The starting design was a 67-residue helical minibinder, modelled against a nuclear transport factor 2 family protein from Pseudomonadota.

Target sequence: MQIKPAPTTPPAVVPYGHPDFFDAYGAAWGFKETLINFYAPDGQYTDKASMVVVKGHEMLARFMKVYLQFSPKCTVTFINWIKSDKGFAAEWVWEGTNDGPLRLHGQESPKNGKPWSIPGISICTVNDQGKIQTHADYWDSDALLATWK

Starting design: PKSPMYYKVVDIIREVLFGGGSDDEDLSEEERKEIYKEYLEEIKDADDDELFAFMVYHDLPVALLNQ

Structure prediction before any mutation:
């Protein structure tokens, strides 16, 4: 299985509405200090598959540390979207390898180096300054866990 | 010394195990006490990032950490 090579440098932080927004925001998921700057200071991220809800930059960075310890070179690619001035719904692919520890749904990553490519959808709202106010991810975590067997 | 997040996590564990919820309908009081001891042992030396990961691993309500 082949997956997209992860970016090696952080993307520019750009506001929603910028022509590079989706490429930059997707790539930012590999860069903790960058991703938080796409969010309002009180912005909320929700991962429906793991039932995680984090609010604010500190808690978002803590969530990112968890998945980046597991897959340091992971990346998100947005492939299709429907958008308005106030937010967007987007299809994505999250890609990486099982490189480090992760404990999820009572299971542990075997750290086997296997690549994975997992589709999902984000529903997002943005504020008047073009920062993410809410972002909810919907995906099937069983697809990730299957790569641990 | 324990962080503020540690005490929040302990409070959440207590509420989940002993707070009268119905999520664990078949667990006896003794089984709940044993799980509590196991959870406290698991987190006794955890930093805040490890406490967060502990919550995710056990499907505990992470949202309660936001307040």
């Amino acid at each position: 299985m082949q997956i997209k090579p992860a970016p090696t440098t952080p993307p520019a932080v750009v506001p929603y509405g910028h022509p590079d927004f989706f490429d930059a925001y997707g790539a930012a998921w590999g860069f903790k200090e960058t991703l938080i700057n796409f969010y309002a200071p009180d912005g909320q991220y929700t991962d429906k598959a793991s039932m995680v809800v984090v609010k604010g930059h500190e808690m978002l960075a803590r969530f990112m540390k968890v998945y980046l310890q597991f897959s340091p070179k992971c990346t998100v690619t947005f492939i299709n979207w429907i958008k308005s001035d106030k937010g967007f719904a987007a299809e994505w692919v999250w890609e990486g390898t099982n490189d480090g520890p992760l404990r999820l749904h009572g299971q542990e990553s075997p750290k086997n180096g296997k690549p994975w490519s997992i589709p999902g959808i984000s529903i997002c709202t943005v504020n008047d300054q073009g920062k993410i106010q809410t972002h909810a991810d919907y995906w099937d975590s069983d697809a990730l866990l299957a790569t641990w067997k | 010394p324990k962080s503020p997040m540690y005490y929040k996590v302990v409070d959440i564990i207590r509420e989940v195990l002993f707070g009268g919820g119905s999520d664990d309908e078949d667990l006896s009081e003794e089984e709940r006490k044993e799980i509590y001891k196991e959870y406290l042992e698991e987190i006794k030396d955890a930093d805040d990032d490890e406490l967060f990961a502990f919550m995710v691993y056990h499907d505990l309500p992470v949202a309660l950490l936001n307040q």

The binder's third helix lay against a target helix. Binder Phe52 nestled among the target's Val54, Met59, Arg62, Phe63 and Val66, while binder Asp48 touched target Arg62 and binder Asp49 formed salt bridges with target Arg62 and Lys65. Binder Glu42 and Tyr57 reached the target loop around Arg103. On the fourth helix, Ala63 and Asn66 met the target strand from Val53 to Lys55, and Leu65 rested on target Met59.

All structures and binding outcomes here were computed, with no experimental affinity measurements behind them.

## D23R and Y57F

The binder's loop residue Asp23 had no steady target contact, while Tyr57 leaned on the target's Arg103 and Gly106. This variant was predicted to bind far better, and it became the parent sequence.

Arg23 also stayed clear of the target, and Phe57 lay against target Leu102 and Arg103. Losing the hydroxyl may have suited the ring to the nonpolar leucine, but neither substitution was tested alone.

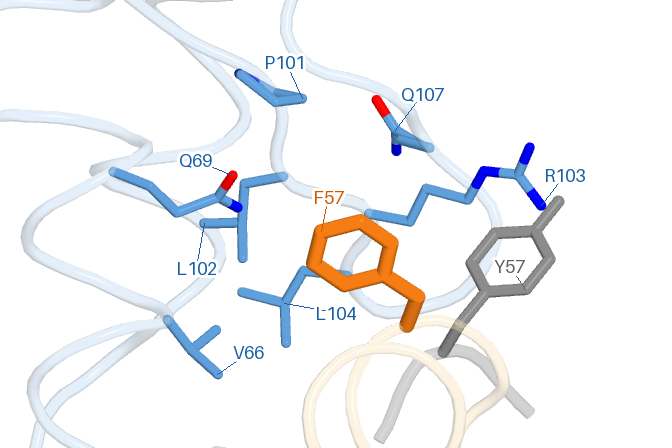
Y57F near target Leu102 and Arg103, with the old side chain gray, the new one orange and target residues blue. Dashes in these pictures mark polar contacts in a single prediction; the discussion ignores those that don't recur across predictions.

## F52M and F57Y

Binder Phe52 occupied the largely hydrophobic patch around target Phe63, and Phe57 touched target Leu102 and Arg103. The expectation was that these substitutions greatly weakened binding.

Tyr57 kept both partners, but Met52 reached only target Met59 and Arg62. Binder Val56 lost target Val52, binder Val62 picked it up, and binder Asp48 came near the like charge of target Glu58. A flexible methionine probably covered the patch less well than a ring, though the restored hydroxyl may also have mattered.

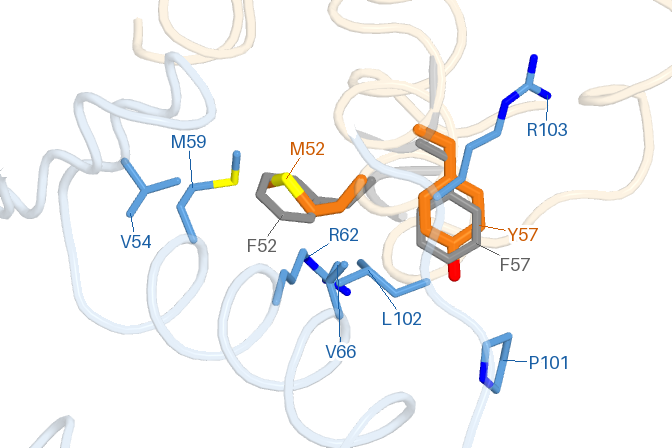
F52M and F57Y with target Met59, Arg62, Leu102 and Arg103.

## D49S and F52W

Binder Asp49 paired with target Arg62 and Lys65, one helical turn from Phe52 in its patch. As for these substitutions, predicted binding suffered badly.

No reliable bound arrangement emerged. Serine removed a charge and tryptophan added bulk, either of which could have unseated the helix.

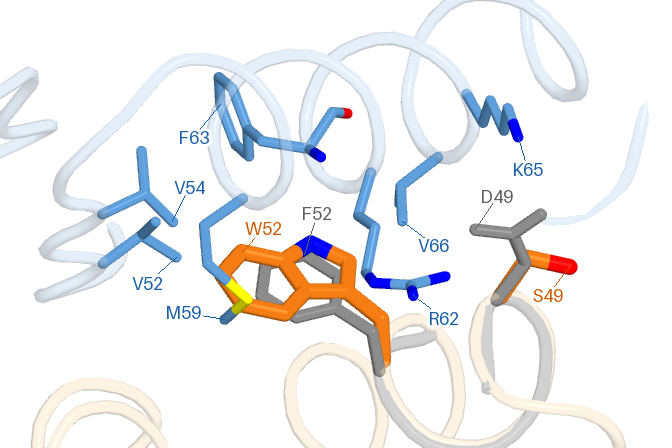
F52W and D49S laid onto the parent's pose, near target Arg62, Phe63 and Lys65.

## V56L

Val56, on the binder's third helix, touched target Val52. The leucine variant was predicted to bind far worse.

Leu56 still met target Val52. Binder Glu42 gained a salt bridge to target Arg103 and binder Asp59 a hydrogen bond to target His105, while binder Phe57 traded target Leu102 for Gly106. The longer side chain may have displaced that ring, at a cost the added polar contacts did not repay.

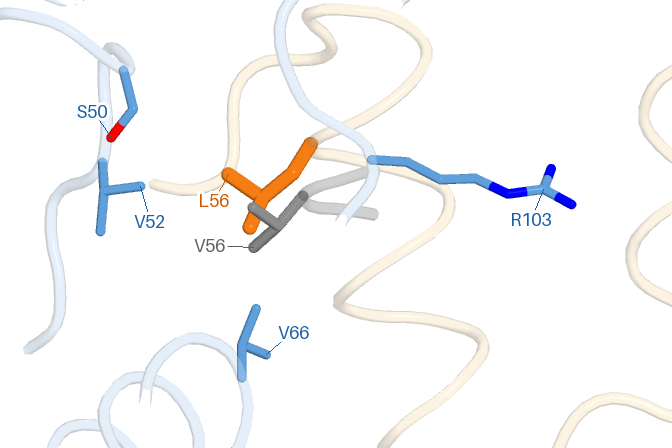
V56L beside target Val52 and Val66.

## D49W and N66Y

Binder Asp49 held two salt bridges, and Asn66 hydrogen-bonded to the backbone of target Val53 and Lys55. The modelling suggested that this pair weakened binding severely.

The binder could not be placed with confidence. Two small polar groups had become large aromatics, plausibly disrupting both attachments.

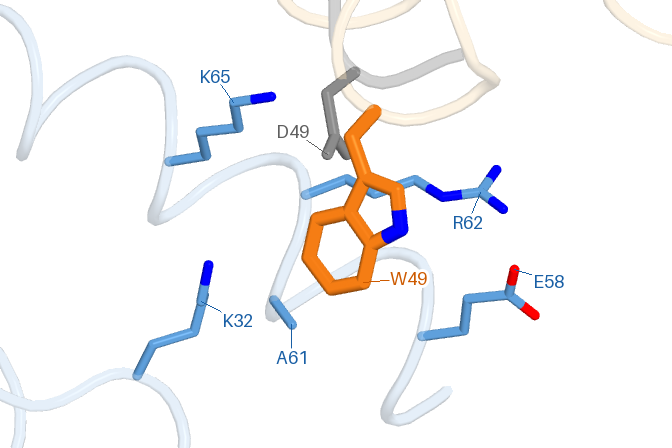
D49W near target Arg62 and Lys65.

## F52L and A63L

Binder Phe52 sat in the hydrophobic patch, and Ala63 rested on target Val53. With two leucines in their place, predicted binding fell sharply.

The complex was too uncertain to interpret. Leucine might have underfilled the first site, crowded the second, or both.

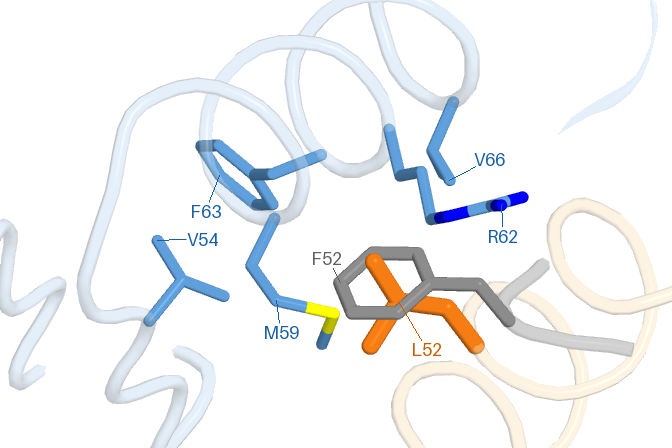
F52L among target Val54, Met59, Phe63 and Val66.

## D48E and F52Y

In the parent sequence, Asp48 formed a salt bridge with target Arg62, which binder Phe52 also touched. This variant was predicted to bind much worse.

Although both substitutions were conservative, no dependable binding position appeared. A longer acid or a hydroxyl in nonpolar surroundings could have spoiled a close fit.

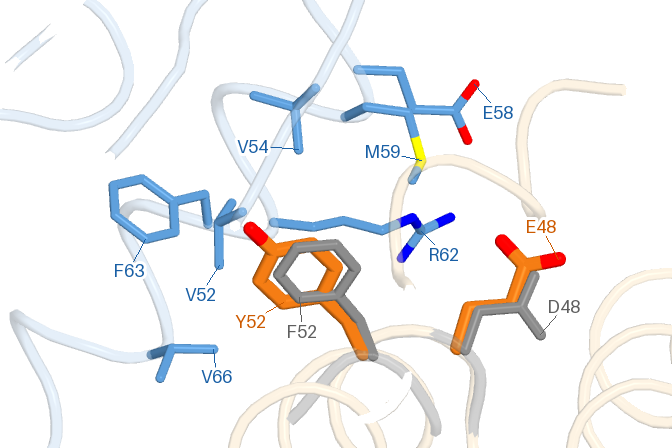
F52Y and D48E laid onto the parent's pose, near target Met59, Arg62 and Phe63.

## D48R and F57D

Binder Asp48 paired with target Arg62, and Phe57 lay on target Leu102 and Arg103. These substitutions were expected to weaken binding greatly.

The binder's placement became uncertain. Arg48 would have faced another positive charge, while Asp57 offered little nonpolar surface for the target's leucine.

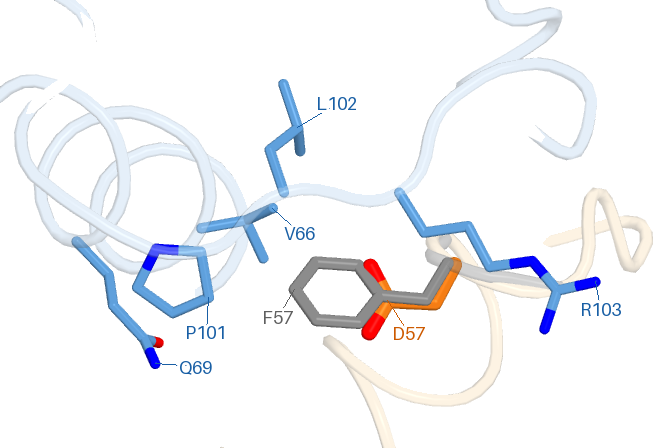
F57D near target Leu102 and Arg103.

## E42F and D59E

Glu42, on the parent's second helix, had no steady target contact, and loop residue Asp59 only grazed target His105 and Gly106. Here, predicted binding was essentially unaffected, so the parent sequence stayed.

Phe42 found no lasting partner. Glu59 hydrogen-bonded to target His105, including its backbone, but such bonds may gain little when they merely replace bonds to water.

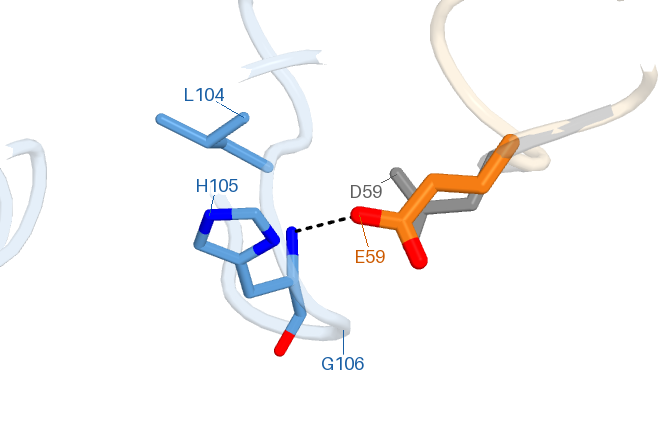
D59E beside target His105 and Gly106.

## D59N and V62F

Binder Asp59 brushed the target's His105 loop, and Val62, on the fourth helix, lightly met target Val53 and Val54. The variant was predicted to bind far worse.

Asn59 touched target Met51, and Phe62 lay on target Val52 and Val53. However, binder Ala63 lost target Val53, and binder Asn66 lost both its contact with target Val54 and its hydrogen bond to Lys55. The ring may have pushed the helix off the strand.

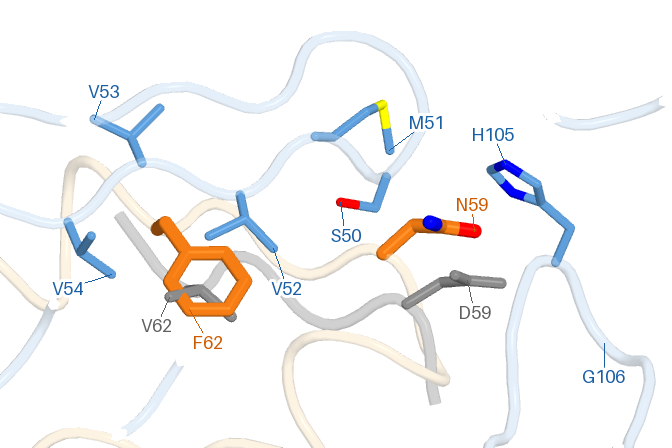
V62F and D59N near target Met51, Val52 and Val53.

## D49E and F52H

Binder Asp49 bridged target Arg62 and Lys65, next to the patch holding binder Phe52. The calculations suggested a large loss of binding.

No trustworthy complex resulted. Glutamate kept the charge but changed its reach, and histidine brought polarity into the patch; their effects could not be separated here.

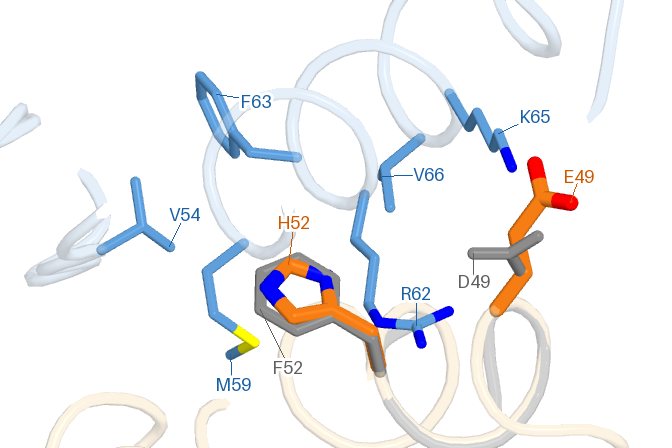
F52H and D49E laid onto the parent's pose, near target Arg62, Phe63 and Lys65.

## F57L and D59E

Binder Phe57 touched target Leu102 and Arg103, while Asp59 skimmed target His105 and Gly106. For this pair, predicted binding suffered heavily.

Leu57 kept only target Arg103, and Glu59 again hydrogen-bonded to target His105. Because D59E had appeared in a neutral variant, losing the ring's contact with target Leu102 was the likelier cause.

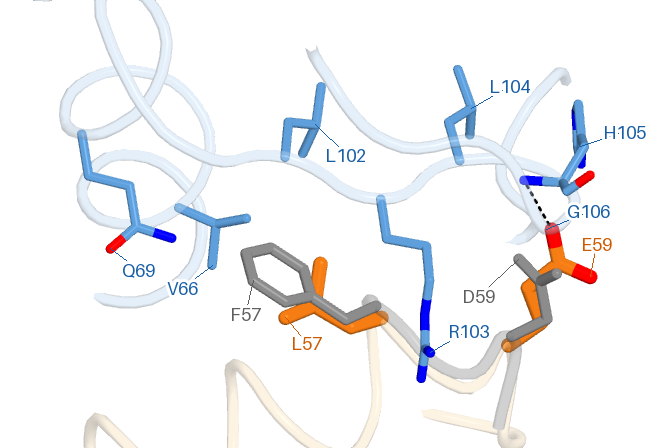
F57L and D59E near target Leu102, Arg103 and His105.

## D48Y

Binder Asp48 formed a salt bridge with target Arg62. The tyrosine variant was predicted to bind far worse.

This substitution alone left the binding position unresolved, suggesting that a small acid suited the arginine better than a bulky, neutral ring.

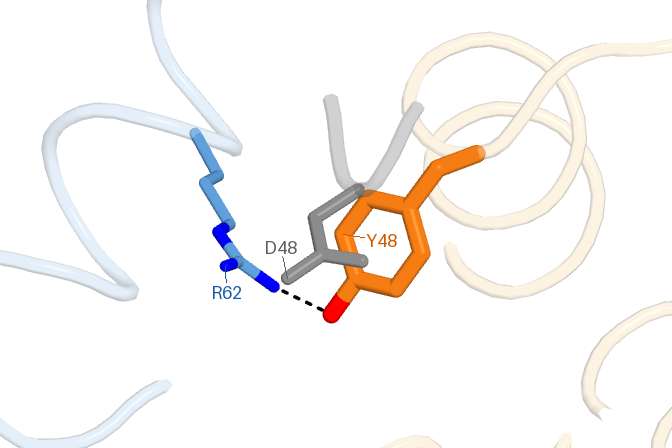
D48Y beside target Arg62.

## E42W

Binder Glu42 had no persistent partner on the target. Tryptophan there was expected to weaken binding.

Trp42 made no steady contact either, so the contacts did not explain the loss.

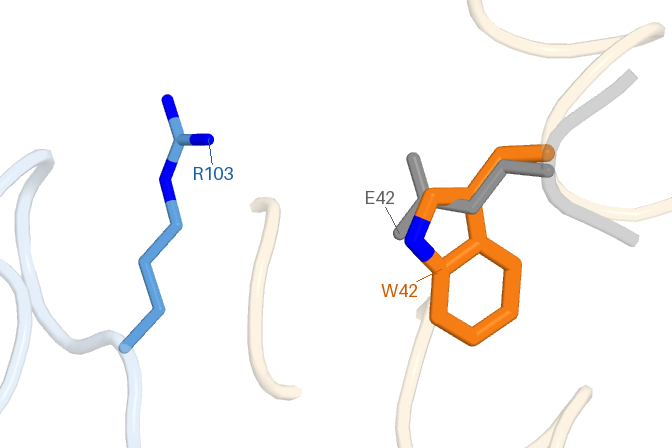
E42W near target Arg103.

## N66Q

Binder Asn66 hydrogen-bonded to the backbone of target Val53 and Lys55 and lay against Val54 and Lys55. With glutamine, predicted binding improved, and this variant became the parent sequence.

Gln66 kept its hold on target Lys55, gave up Val53 and Val54, and reached Met59. Binder Val56 gained target Val66, and binder Asp59 settled against target His105 with an added hydrogen bond. The extra methylene may have let the binder sit more comfortably while preserving an amide for the strand.

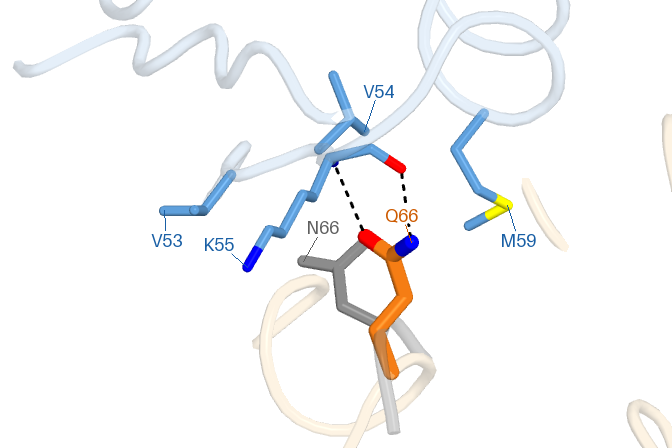
N66Q with target Val53, Val54, Lys55 and Met59.

## M5Q and A63Y

Met5, on the binder's first helix, made only glancing contact with target Met59 and Arg62, while Ala63 sat on target Val53. This variant was predicted to bind much worse.

Gln5 hydrogen-bonded to target Arg62, and Tyr63 still touched target Val53. But binder Val62 lost its backbone hydrogen bond with target Met51 and its contact with Val52, and binder Asp59 no longer nestled against target His105. Tyrosine's bulk may have lifted this region, though it was not tested alone.

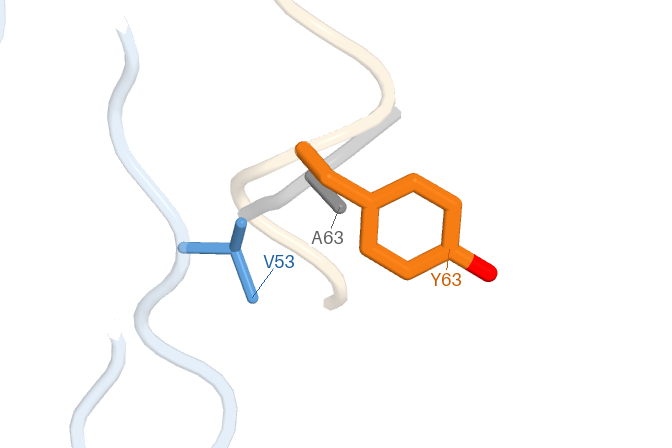
A63Y beside target Val53.

## D49S

Binder Asp49 paired with both target Arg62 and Lys65. Serine was expected to weaken binding drastically.

Even with binder Phe52 intact, no convincing complex emerged. The two salt bridges probably helped position the third helix.

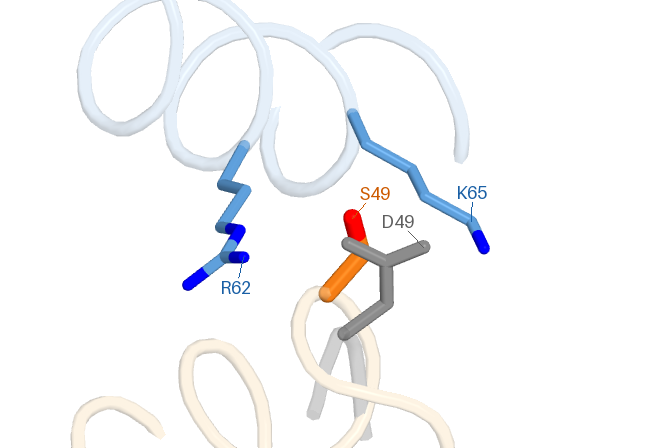
D49S near target Arg62 and Lys65.

## F52H

Binder Phe52 lay among target Val54, Met59, Arg62, Phe63 and Val66. With histidine as the only change, predicted binding dropped steeply.

The model gave no dependable placement. A smaller, polar ring apparently could not replace phenylalanine on this mostly nonpolar surface.

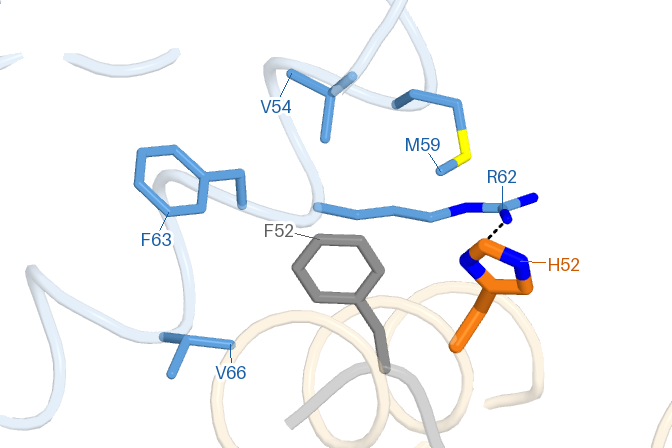
F52H among target Val54, Met59, Arg62, Phe63 and Val66.

## Q66W

Binder Gln66 hydrogen-bonded to the target's Lys55 backbone and touched Lys55 and Met59. The tryptophan variant was predicted to bind worse.

Trp66 spread over target Val53, Val54, Lys55 and Met59, with a hydrogen bond to the Val53 backbone, and binder Met5 gained target Arg62. However, binder Asp59 lost its hold on target His105. The large ring may have shifted the binder, trading a distant attachment for local contact.

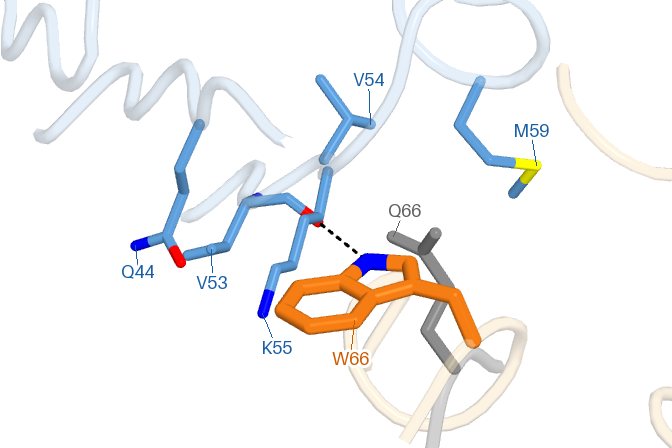
Q66W near target Val53, Val54, Lys55 and Met59.

## What the predictions favored

The best design carried D23R, Y57F and N66Q. It had a confidently modelled interface and was predicted to bind far better than the starting design.

Final design: PKSPMYYKVVDIIREVLFGGGSRDEDLSEEERKEIYKEYLEEIKDADDDELFAFMVFHDLPVALLQQ

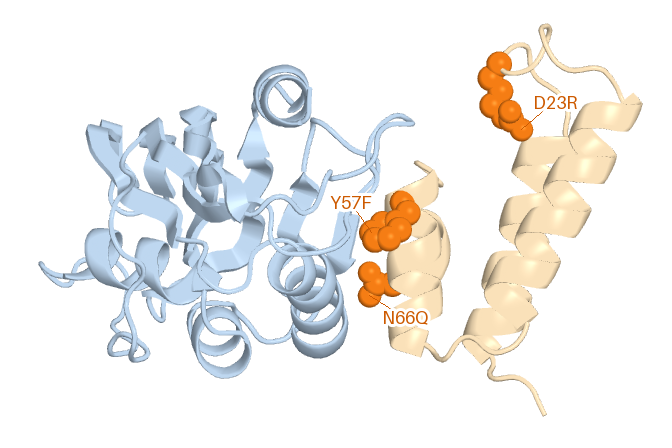
The final complex, with the target pale blue, the binder pale orange and the side chains that differ from the start as orange spheres.

The predictions favored phenylalanine at binder position 52, in the patch around target Phe63, with aspartates at 48 and 49 facing the target's Arg62 and Lys65. Every variant altering these positions fared far worse, although only D48Y, D49S and F52H were tested alone.

They also favored a nonpolar ring at binder position 57 against target Leu102 and Arg103, a compact valine at 56, and glutamine at 66 for the target's Lys55 backbone and Met59. Binder Leu65, never varied, also rested on that methionine, while binder Asp59 held target His105.

The changes to avoid were removing the charges at 48 and 49, making 52 polar, enlarging 56 or 66 beyond those side chains and, on the evidence of paired substitutions, adding bulk at 62 or 63. New contacts often came at the expense of existing ones, so the predictions favored side chains that left the rest of the interface in place.